The starting design is an 82-residue minibinder directed at ostreolysin A6, a protein from Agaricomycetes fungi.

Target sequence: MAYAQWVIIIIHNVGSQDVKIKNLKASWGKLHADGDKDAEVSASNYEGKIVKPDEKLQINACGRSDAAEGTTGTFDLVDPADGDKQVRHFYWDCPWGSKTNTWTVSGSNTKWMIEYSGQNLDSGALGTITVDTLKKGN

Starting binder: QTIEEVLEELAKAKEVKKNSPAFQKLVELLRKKYGDGVVEKDLWKLVQQAKKKEYDDGNQPNPNSPEEIKARKIRYEVLKIL

Structure prediction before any mutation:
């Protein structure tokens, strides 16, 4: 089936402070328009975008139709009120060929809470992953 | 008195005891909002972790119950202020 390797990442700011996305890169596969895996979009469209309180930002990624290629990529969330200091680093891998998937969240910014759900870490598509971000009040 | 106002009071306190009026008020208000399933012991642990800056979002399996989803919402309310 075309584009069997895919991920949707929904960043939802559940806090009261802005969070910013930086360094989005699809090293394998491509980013695409919502609802249209044939419509490739540039990672630069995301660079520096602010996710305001209660706002969502959606990232769609999939493999390429003309190659045996899944989707792999990374991005950072950073704190624009704190000199763009890293909040977390995100890595995804949905490999071609019925292999298991990877979703890794790293970074140690203790001013922030990051919770996520929806990842499929077996074979098949990675699925839709909701990433809730919150800057702690203390 | 709102949940936010009680949490701001708890944020200003140097220490929070389980029997403190502010903490007991928080339990009452969260039970009104989220129901009787709000467990005082779990809430107290969360408040202590937040006050000590010891809360760790760690490894996160997918939630699979209404109770777990509710617990996340309560955690968001507390951590947003504390």
């Amino acid at each position: 089936m075309a584009y069997a390797q895919w991920v949707i990442i929904i960043i939802h700011n559940v806090g009261s402070q802005d969070v910013k996305i930086k360094n989005l890169k699809a090293s394998w596969g491509k980013l695409h328009a919502d609802g249209d895996k044939d419509a490739e979009v540039s990672a630069s469209n995301y660079e520096g975008k602010i996710v305001k309180p209660d706002e969502k930002l959606q990232i769609n990624a999939c493999g390429r139709s003309d190659a045996a290629e899944g989707t792999t990529g990374t991005f950072d969330l950073v704190d624009p009120a704190d000199g763009d200091k890293q909040v977390r680093h995100f890595y995804w891998d949905c490999p071609w060929g019925s292999k298991t998937n990877t979703w890794t969240v790293s970074g140690s910014n203790t001013k922030w809470m990051i919770e996520y759900s929806g990842q499929n870490l077996d074979s098949g598509a990675l699925g839709t992953i909701t990433v809730d971000t919150l800057k702690k009040g203390n | 008195q709102t949940i936010e106002e009680v949490l701001e009071e708890l944020a200003k306190a140097k220490e929070v005891k389980k029997n403190s009026p502010a903490f007991q008020k928080l339990v009452e208000l969260l039970r009104k909002k989220y129901g009787d399933g709000v467990v005082e012991k779990d809430l107290w642990k969360l408040v202590q972790q937040a006050k000590k800056k010891e809360y760790d979002d760690g490894n996160q399996p997918n939630p699979n119950s209404p109770e777990e989803i509710k617990a996340r919402k309560i955690r968001y309310e507390v951590l947003k202020i504390l």

The binder lays a long loop and its fourth helix against a sheet of the target. The loop, from binder Tyr55 to Asn62, follows the target strand running from Met113 to Ser117. From the helix, Arg72 and Arg75 form salt bridges with target Glu115, while Tyr76 rests on a patch that includes target Val14, Met113 and Leu134. All structures and binding effects here are computed, and would need experiments to confirm them. Each mutant is compared with the reference, the best design so far.

## Mutant 1: Gly58 to Leu, Leu82 to Gln

Binder Gly58 has no steady target contact, and Leu82 shares a backbone hydrogen bond with target Asn138. Consider Gly58 to Leu with Leu82 to Gln: relative to the starting design, predicted affinity is greatly lowered. No reliable bound arrangement emerges, so contacts cannot tell us which substitution is responsible.

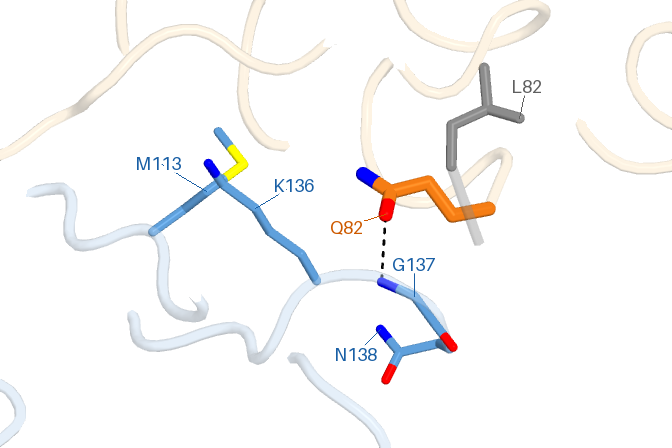
Leu82 to Gln near target Met113, Gly137 and Asn138, with the old side chain gray, the new one orange and target residues blue. Each close-up shows one of several predicted models, with close polar atoms joined by dashes; some don't hold up in repeat predictions, and the text doesn't count them.

## Mutant 2: Asp57 to Gly, Lys80 to Phe

Binder Asp57 forms a salt bridge with target Arg88 and contacts Met113 and Ile114; binder Lys80 meets target Gly15 and Gly137. The binder bearing both substitutions is predicted to engage the target far more tightly, and becomes the reference.

Gly57 hardly touches the target, but its neighbours Asp56 and Gly58 gain backbone hydrogen bonds with target Ile114. Phe80 lies against target Gly15 and Ser16. Glycine's flexibility may let the loop pair with the strand, although this mutant cannot separate the two substitutions.

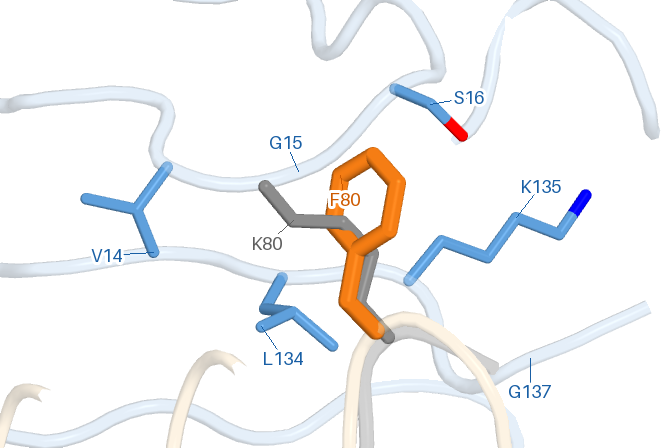
Lys80 to Phe beside target Gly15, Ser16 and Gly137.

## Mutant 3: Asp56 to Trp

Binder Asp56 bonds through its backbone to target Arg88 and Ile114. Asp56 to Trp leaves the predicted hold about as it was, and the reference stands. Tryptophan keeps those bonds and leans on target Met113, perhaps offsetting a lost backbone bond from binder Tyr55 to target Lys136.

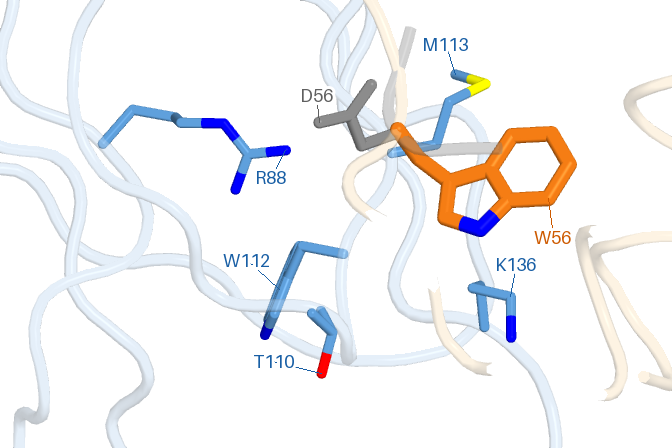
Asp56 to Trp with target Arg88, Met113 and Lys136.

## Mutant 4: Asn59 to His

Binder Asn59 rests on target Tyr116 and hydrogen-bonds to Gln119. Asn59 to His renders the modelled binder much less sticky and is dropped. Histidine only grazes those residues, and binder Tyr55 and Asp56 lose backbone bonds to the target. The compact amide probably helps anchor the whole loop.

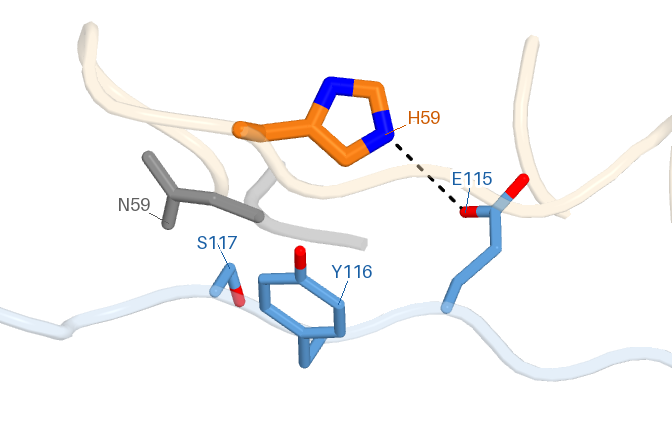
Asn59 to His near target Glu115, Tyr116 and Ser117, with the old binder laid onto the new pose.

## Mutant 5: Gly57 to Asp, Asn59 to Asp

Binder Gly57 skims target Met113 to Glu115, while binder Asn59 meets target Tyr116 and Gln119. Changing both to aspartate seems to hurt predicted binding badly, and the reference stays. There is no dependable pose to inspect, though added negative charge near target Glu115 could be unfavorable.

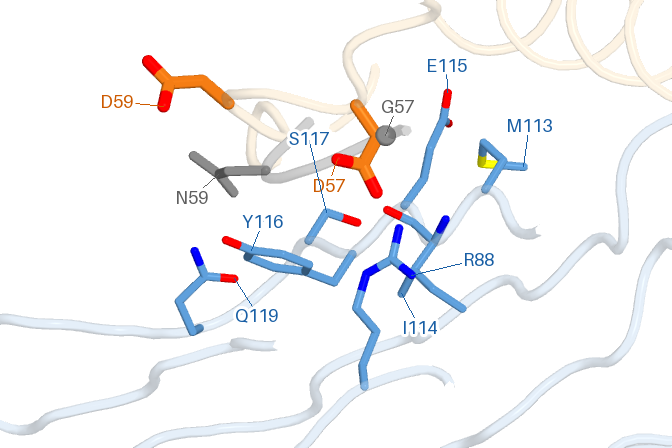
Gly57 to Asp and Asn59 to Asp, laid onto the reference pose, near target Arg88, Glu115 and Gln119.

## Mutant 6: Asp56 to Phe, Leu79 to Pro

Binder Asp56 bonds to target Arg88 and Ile114; binder Leu79 covers target Met113 and Leu134 and bonds to the Gly137 backbone. With both replaced, computed affinity is sharply lowered, and neither substitution is kept. The bound position is uncertain. Proline may distort the fourth helix, but its effect is not isolated.

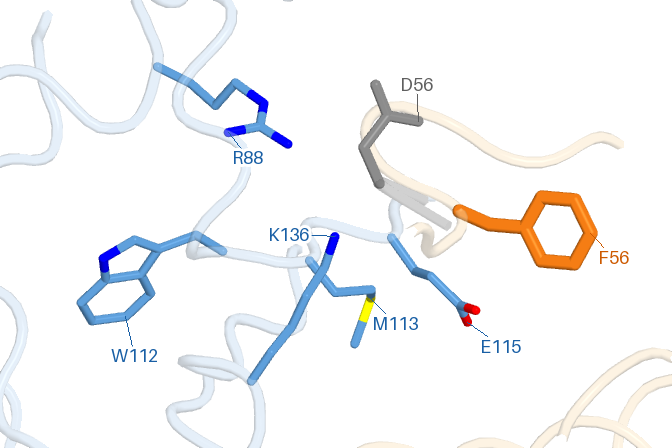
Asp56 to Phe, laid onto the reference pose, near target Arg88, Met113 and Lys136.

## Mutant 7: Gly58 to Val, Gln60 to Lys

Binder Gly58 pairs with the backbone of target Ile114 and Tyr116. Binder Gln60 also pairs with Tyr116 and lies against target Glu115. The double mutant is predicted to engage the target far less tightly and is set aside.

Lys60 preserves the glutamine's contacts, whereas Val58 loses the bond to Tyr116. A branched side chain may be hard to accommodate where the backbones meet, though lysine could also contribute.

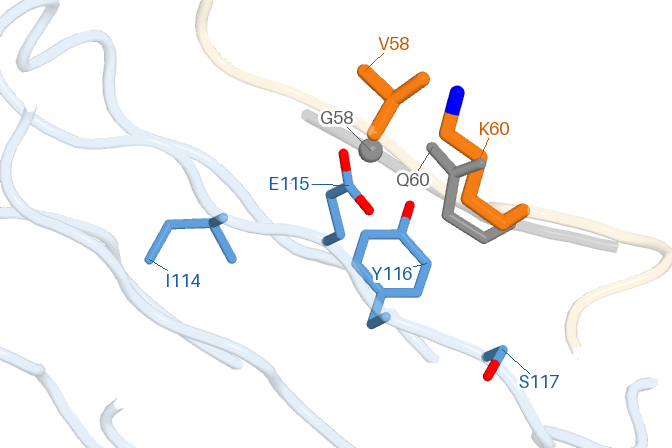
Gly58 to Val and Gln60 to Lys along target Ile114 to Ser117.

## Mutant 8: Tyr55 to Ile, Gln60 to Tyr

Binder Tyr55 rests on target Met113 and hydrogen-bonds to Glu115 and Lys136; binder Gln60 meets target Glu115 and Tyr116. These substitutions leave the predicted hold much looser, so the reference stays. Ile55 makes only glancing contact, and Tyr60 keeps its backbone bond but stops packing against Glu115. Either could have unsettled the loop.

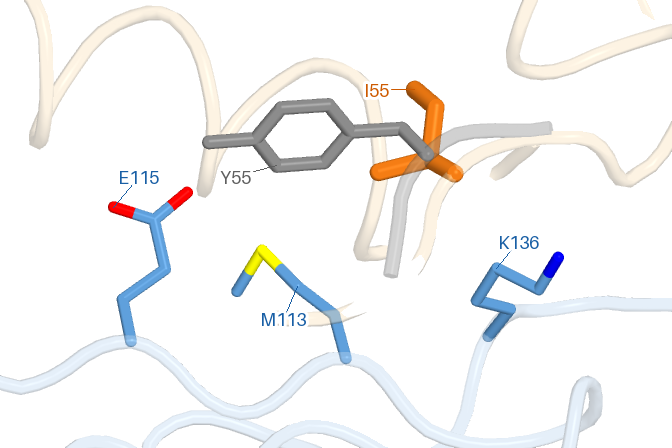
Tyr55 to Ile beside target Met113, Glu115 and Lys136.

## Mutant 9: Gln60 to Val

Here binder Gln60, with its contacts to target Glu115 and Tyr116, changes alone. Gln60 to Val renders the binder stickier in the prediction, giving a new reference.

Valine keeps the same contacts, and binder Glu68 even approaches the like-charged target Glu115, so contacts do not explain the gain. Valine's preference for an extended backbone may prepare the loop for strand pairing.

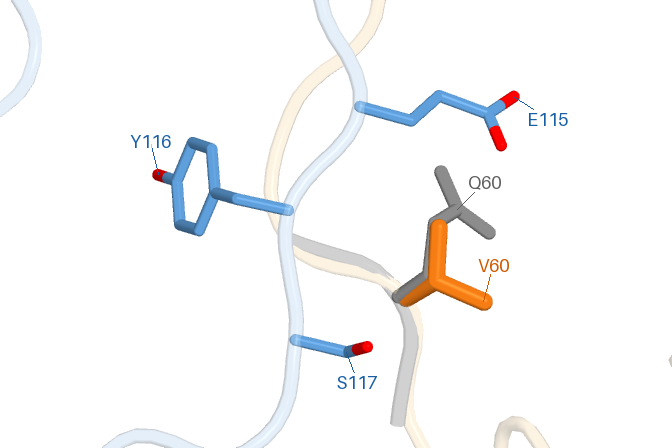
Gln60 to Val with target Glu115, Tyr116 and Ser117.

## Mutant 10: Pro63 to Trp, Phe80 to Lys

Binder Pro63 touches target Ser117, and binder Phe80 lies on target Gly15 and Ser16. The paired change seems to help predicted binding, and both substitutions enter the reference.

Trp63 spreads across target Glu115, Tyr116, Ser117, Thr130 and Asp132. The restored Lys80 touches target Gly15 and Leu134 and bonds to the backbones of Val14 and Gly137. Binder Arg72 also gains a salt bridge with target Asp132. The broad indole ring plausibly buries more surface, but the credit may be shared.

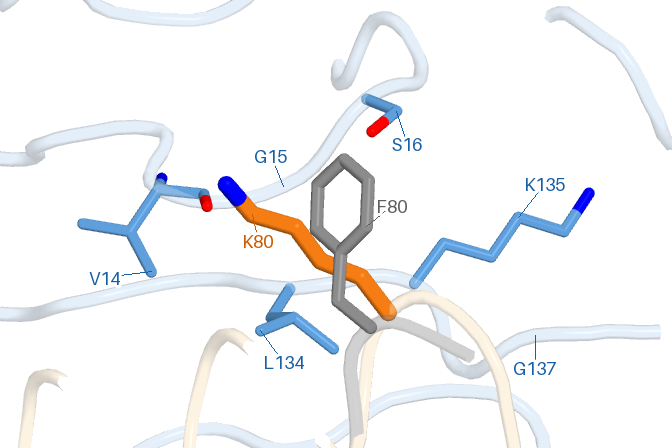
Phe80 to Lys among target Val14, Gly15, Leu134 and Gly137.

## Mutant 11: Gly57 to Tyr, Leu79 to Gln

Binder Gly57 only brushes the strand, while Leu79 covers target Met113 and Leu134. Consider tyrosine and glutamine in their places: predicted affinity falls far below that of the reference, which is retained.

Tyr57 reaches target Arg88 and Ile114, but binder Asp56 loses a salt bridge with target Lys136, and Gln79 leaves Met113. Reduced loop flexibility and poorer hydrophobic packing are both plausible causes.

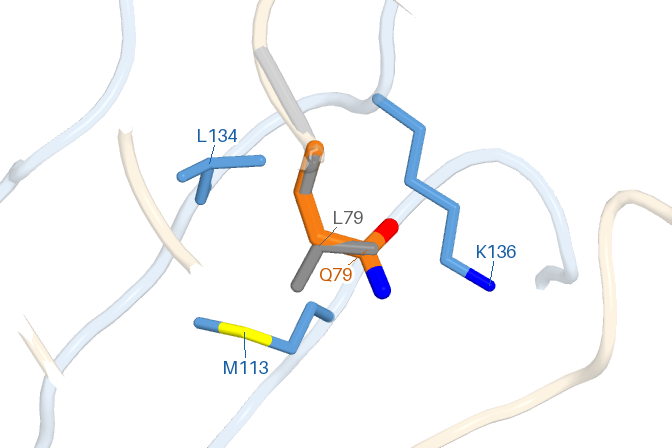
Leu79 to Gln near target Met113, Leu134 and Lys136.

## Mutant 12: Tyr55 to Ile, Asp56 to Asn

The side chain of binder Tyr55 meets target Met113 and Glu115, and binder Asp56 pairs its charge with target Lys136. The binder bearing both substitutions is expected to engage about as tightly as the reference, which stays.

Ile55 retains only its backbone bond to Lys136, and Asn56 replaces the salt bridge with a hydrogen bond. The preserved backbone bonds may matter more here than the side chains.

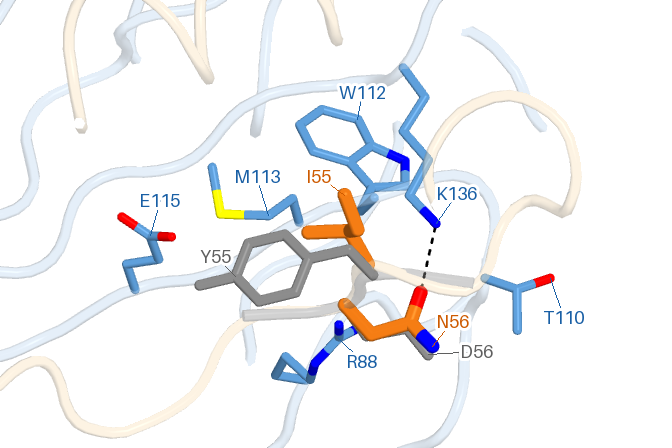
Tyr55 to Ile and Asp56 to Asn with target Arg88, Met113, Glu115 and Lys136.

## Mutant 13: Gly57 to Asp

Binder Gly57, in faint contact with target Met113 to Glu115, returns to its starting identity. Gly57 to Asp leaves the computed hold looser, so glycine stays.

Aspartate regains its salt bridge with target Arg88 and its contacts with Met113 and Ile114. However, binder Lys53 and Tyr55 lose backbone bonds to target Lys136, as does binder Asp56 to target Arg88. A side chain can apparently cost its neighbours more than it contributes.

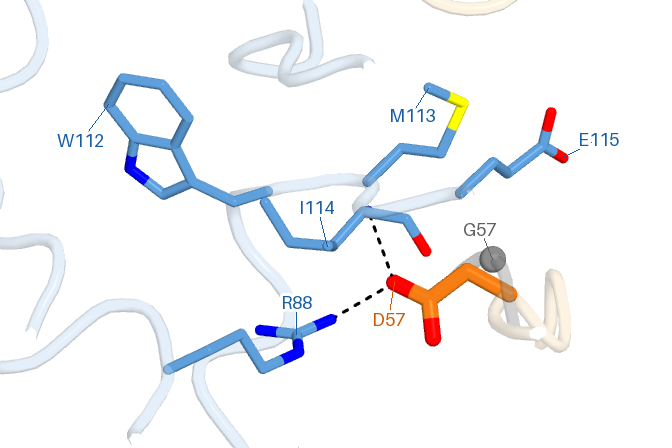
Gly57 to Asp beside target Arg88, Met113 and Ile114.

## Mutant 14: Tyr55 to Ile

Binder Tyr55, whose ring lies on target Met113 and Glu115, now changes alone. Tyr55 to Ile renders the modelled binder about as sticky as before, and is not adopted.

The ring's contacts vanish while the backbone bond to target Lys136 survives. This points toward Tyr60 as the problem in mutant 8, although the reference has changed since then.

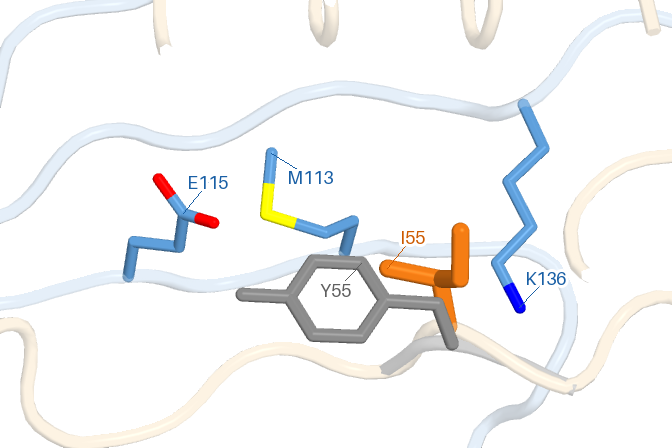
Tyr55 to Ile with target Met113, Glu115 and Lys136.

## Mutant 15: Leu82 to His

The binder's terminal Leu82 lightly touches target Gly137. The Leu82 to His change seems to hurt predicted binding and is discarded. Histidine bonds to the Gly137 backbone, but binder Lys53 loses its own bond there, and binder Leu79 and Lys80 release target Leu134 and Val14, respectively. The new bond may pull the helix end out of position.

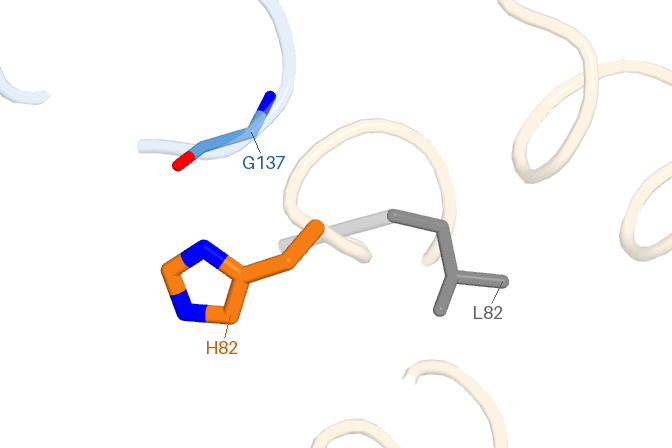
Leu82 to His beside target Gly137.

## Mutant 16: Glu54 to Asp, Trp63 to Tyr

Binder Glu54 grazes target Lys136, and binder Trp63 spans target Glu115 to Ser117, Thr130 and Asp132. With both substituted, predicted affinity is neither appreciably raised nor lowered, and the reference stands. Asp54 remains peripheral. Tyr63 covers less of the sheet but hydrogen-bonds to Asp132, which may compensate.

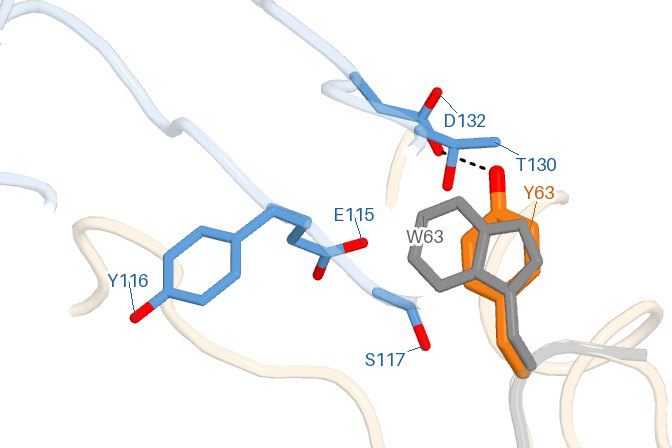
Trp63 to Tyr near target Ser117, Thr130 and Asp132.

## Mutant 17: Lys80 to Glu

Binder Lys80 contacts target Val14, Gly15, Leu134 and Gly137. The binder bearing Lys80 to Glu is predicted to engage about as tightly as the reference, so lysine stays. Glutamate trades the Val14 bond for hydrogen bonding with target Ser16 and keeps the other contacts, suggesting that charge matters little here.

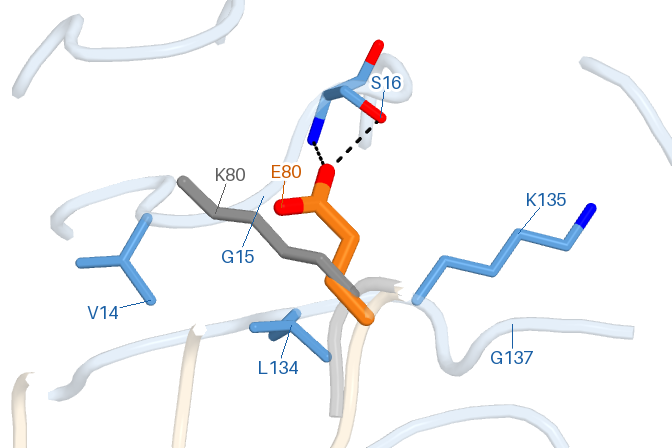
Lys80 to Glu among target Val14, Gly15, Ser16 and Leu134.

## The resulting design and what the target favors

The best design overall is mutant 10, predicted to bind far better than the start. It carries Asp57 to Gly, Gln60 to Val and Pro63 to Trp, with position 80 back at lysine.

Final binder: QTIEEVLEELAKAKEVKKNSPAFQKLVELLRKKYGDGVVEKDLWKLVQQAKKKEYDGGNVPNWNSPEEIKARKIRYEVLKIL

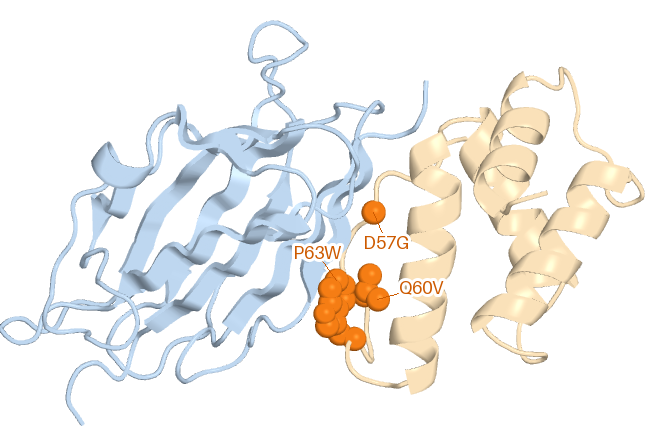
The whole final complex, with the target pale blue, the binder pale orange and side chains that differ from the start as orange spheres.

The predictions favor a binder loop that pairs its backbone with target Ile114 and Tyr116. In the binder, that means glycine at 57 and probably 58, asparagine at 59 to reach target Gln119, and valine at 60. An aromatic residue at 63, tryptophan or tyrosine, appears to suit the surface around target Thr130 and Asp132.

On the binder's helix, hydrophobic Leu79 covers target Met113 and Leu134 and seems worth keeping, though it is replaced only in double mutants. Binder Arg72, Arg75 and Tyr76 engage the target's acidic Glu115 and Asp132, but no mutant tests them. Binder positions 54, 55, 56 and 80 tolerate some variety.

The predictions argue against aspartate at binder position 57 and histidine at 59 or 82. Less certainly, they disfavor bulk at 57 or 58, aspartate at 59, tyrosine at 60, and proline or glutamine at 79. Above all, they discourage gaining a side-chain contact at the expense of the backbone hydrogen bonds around it.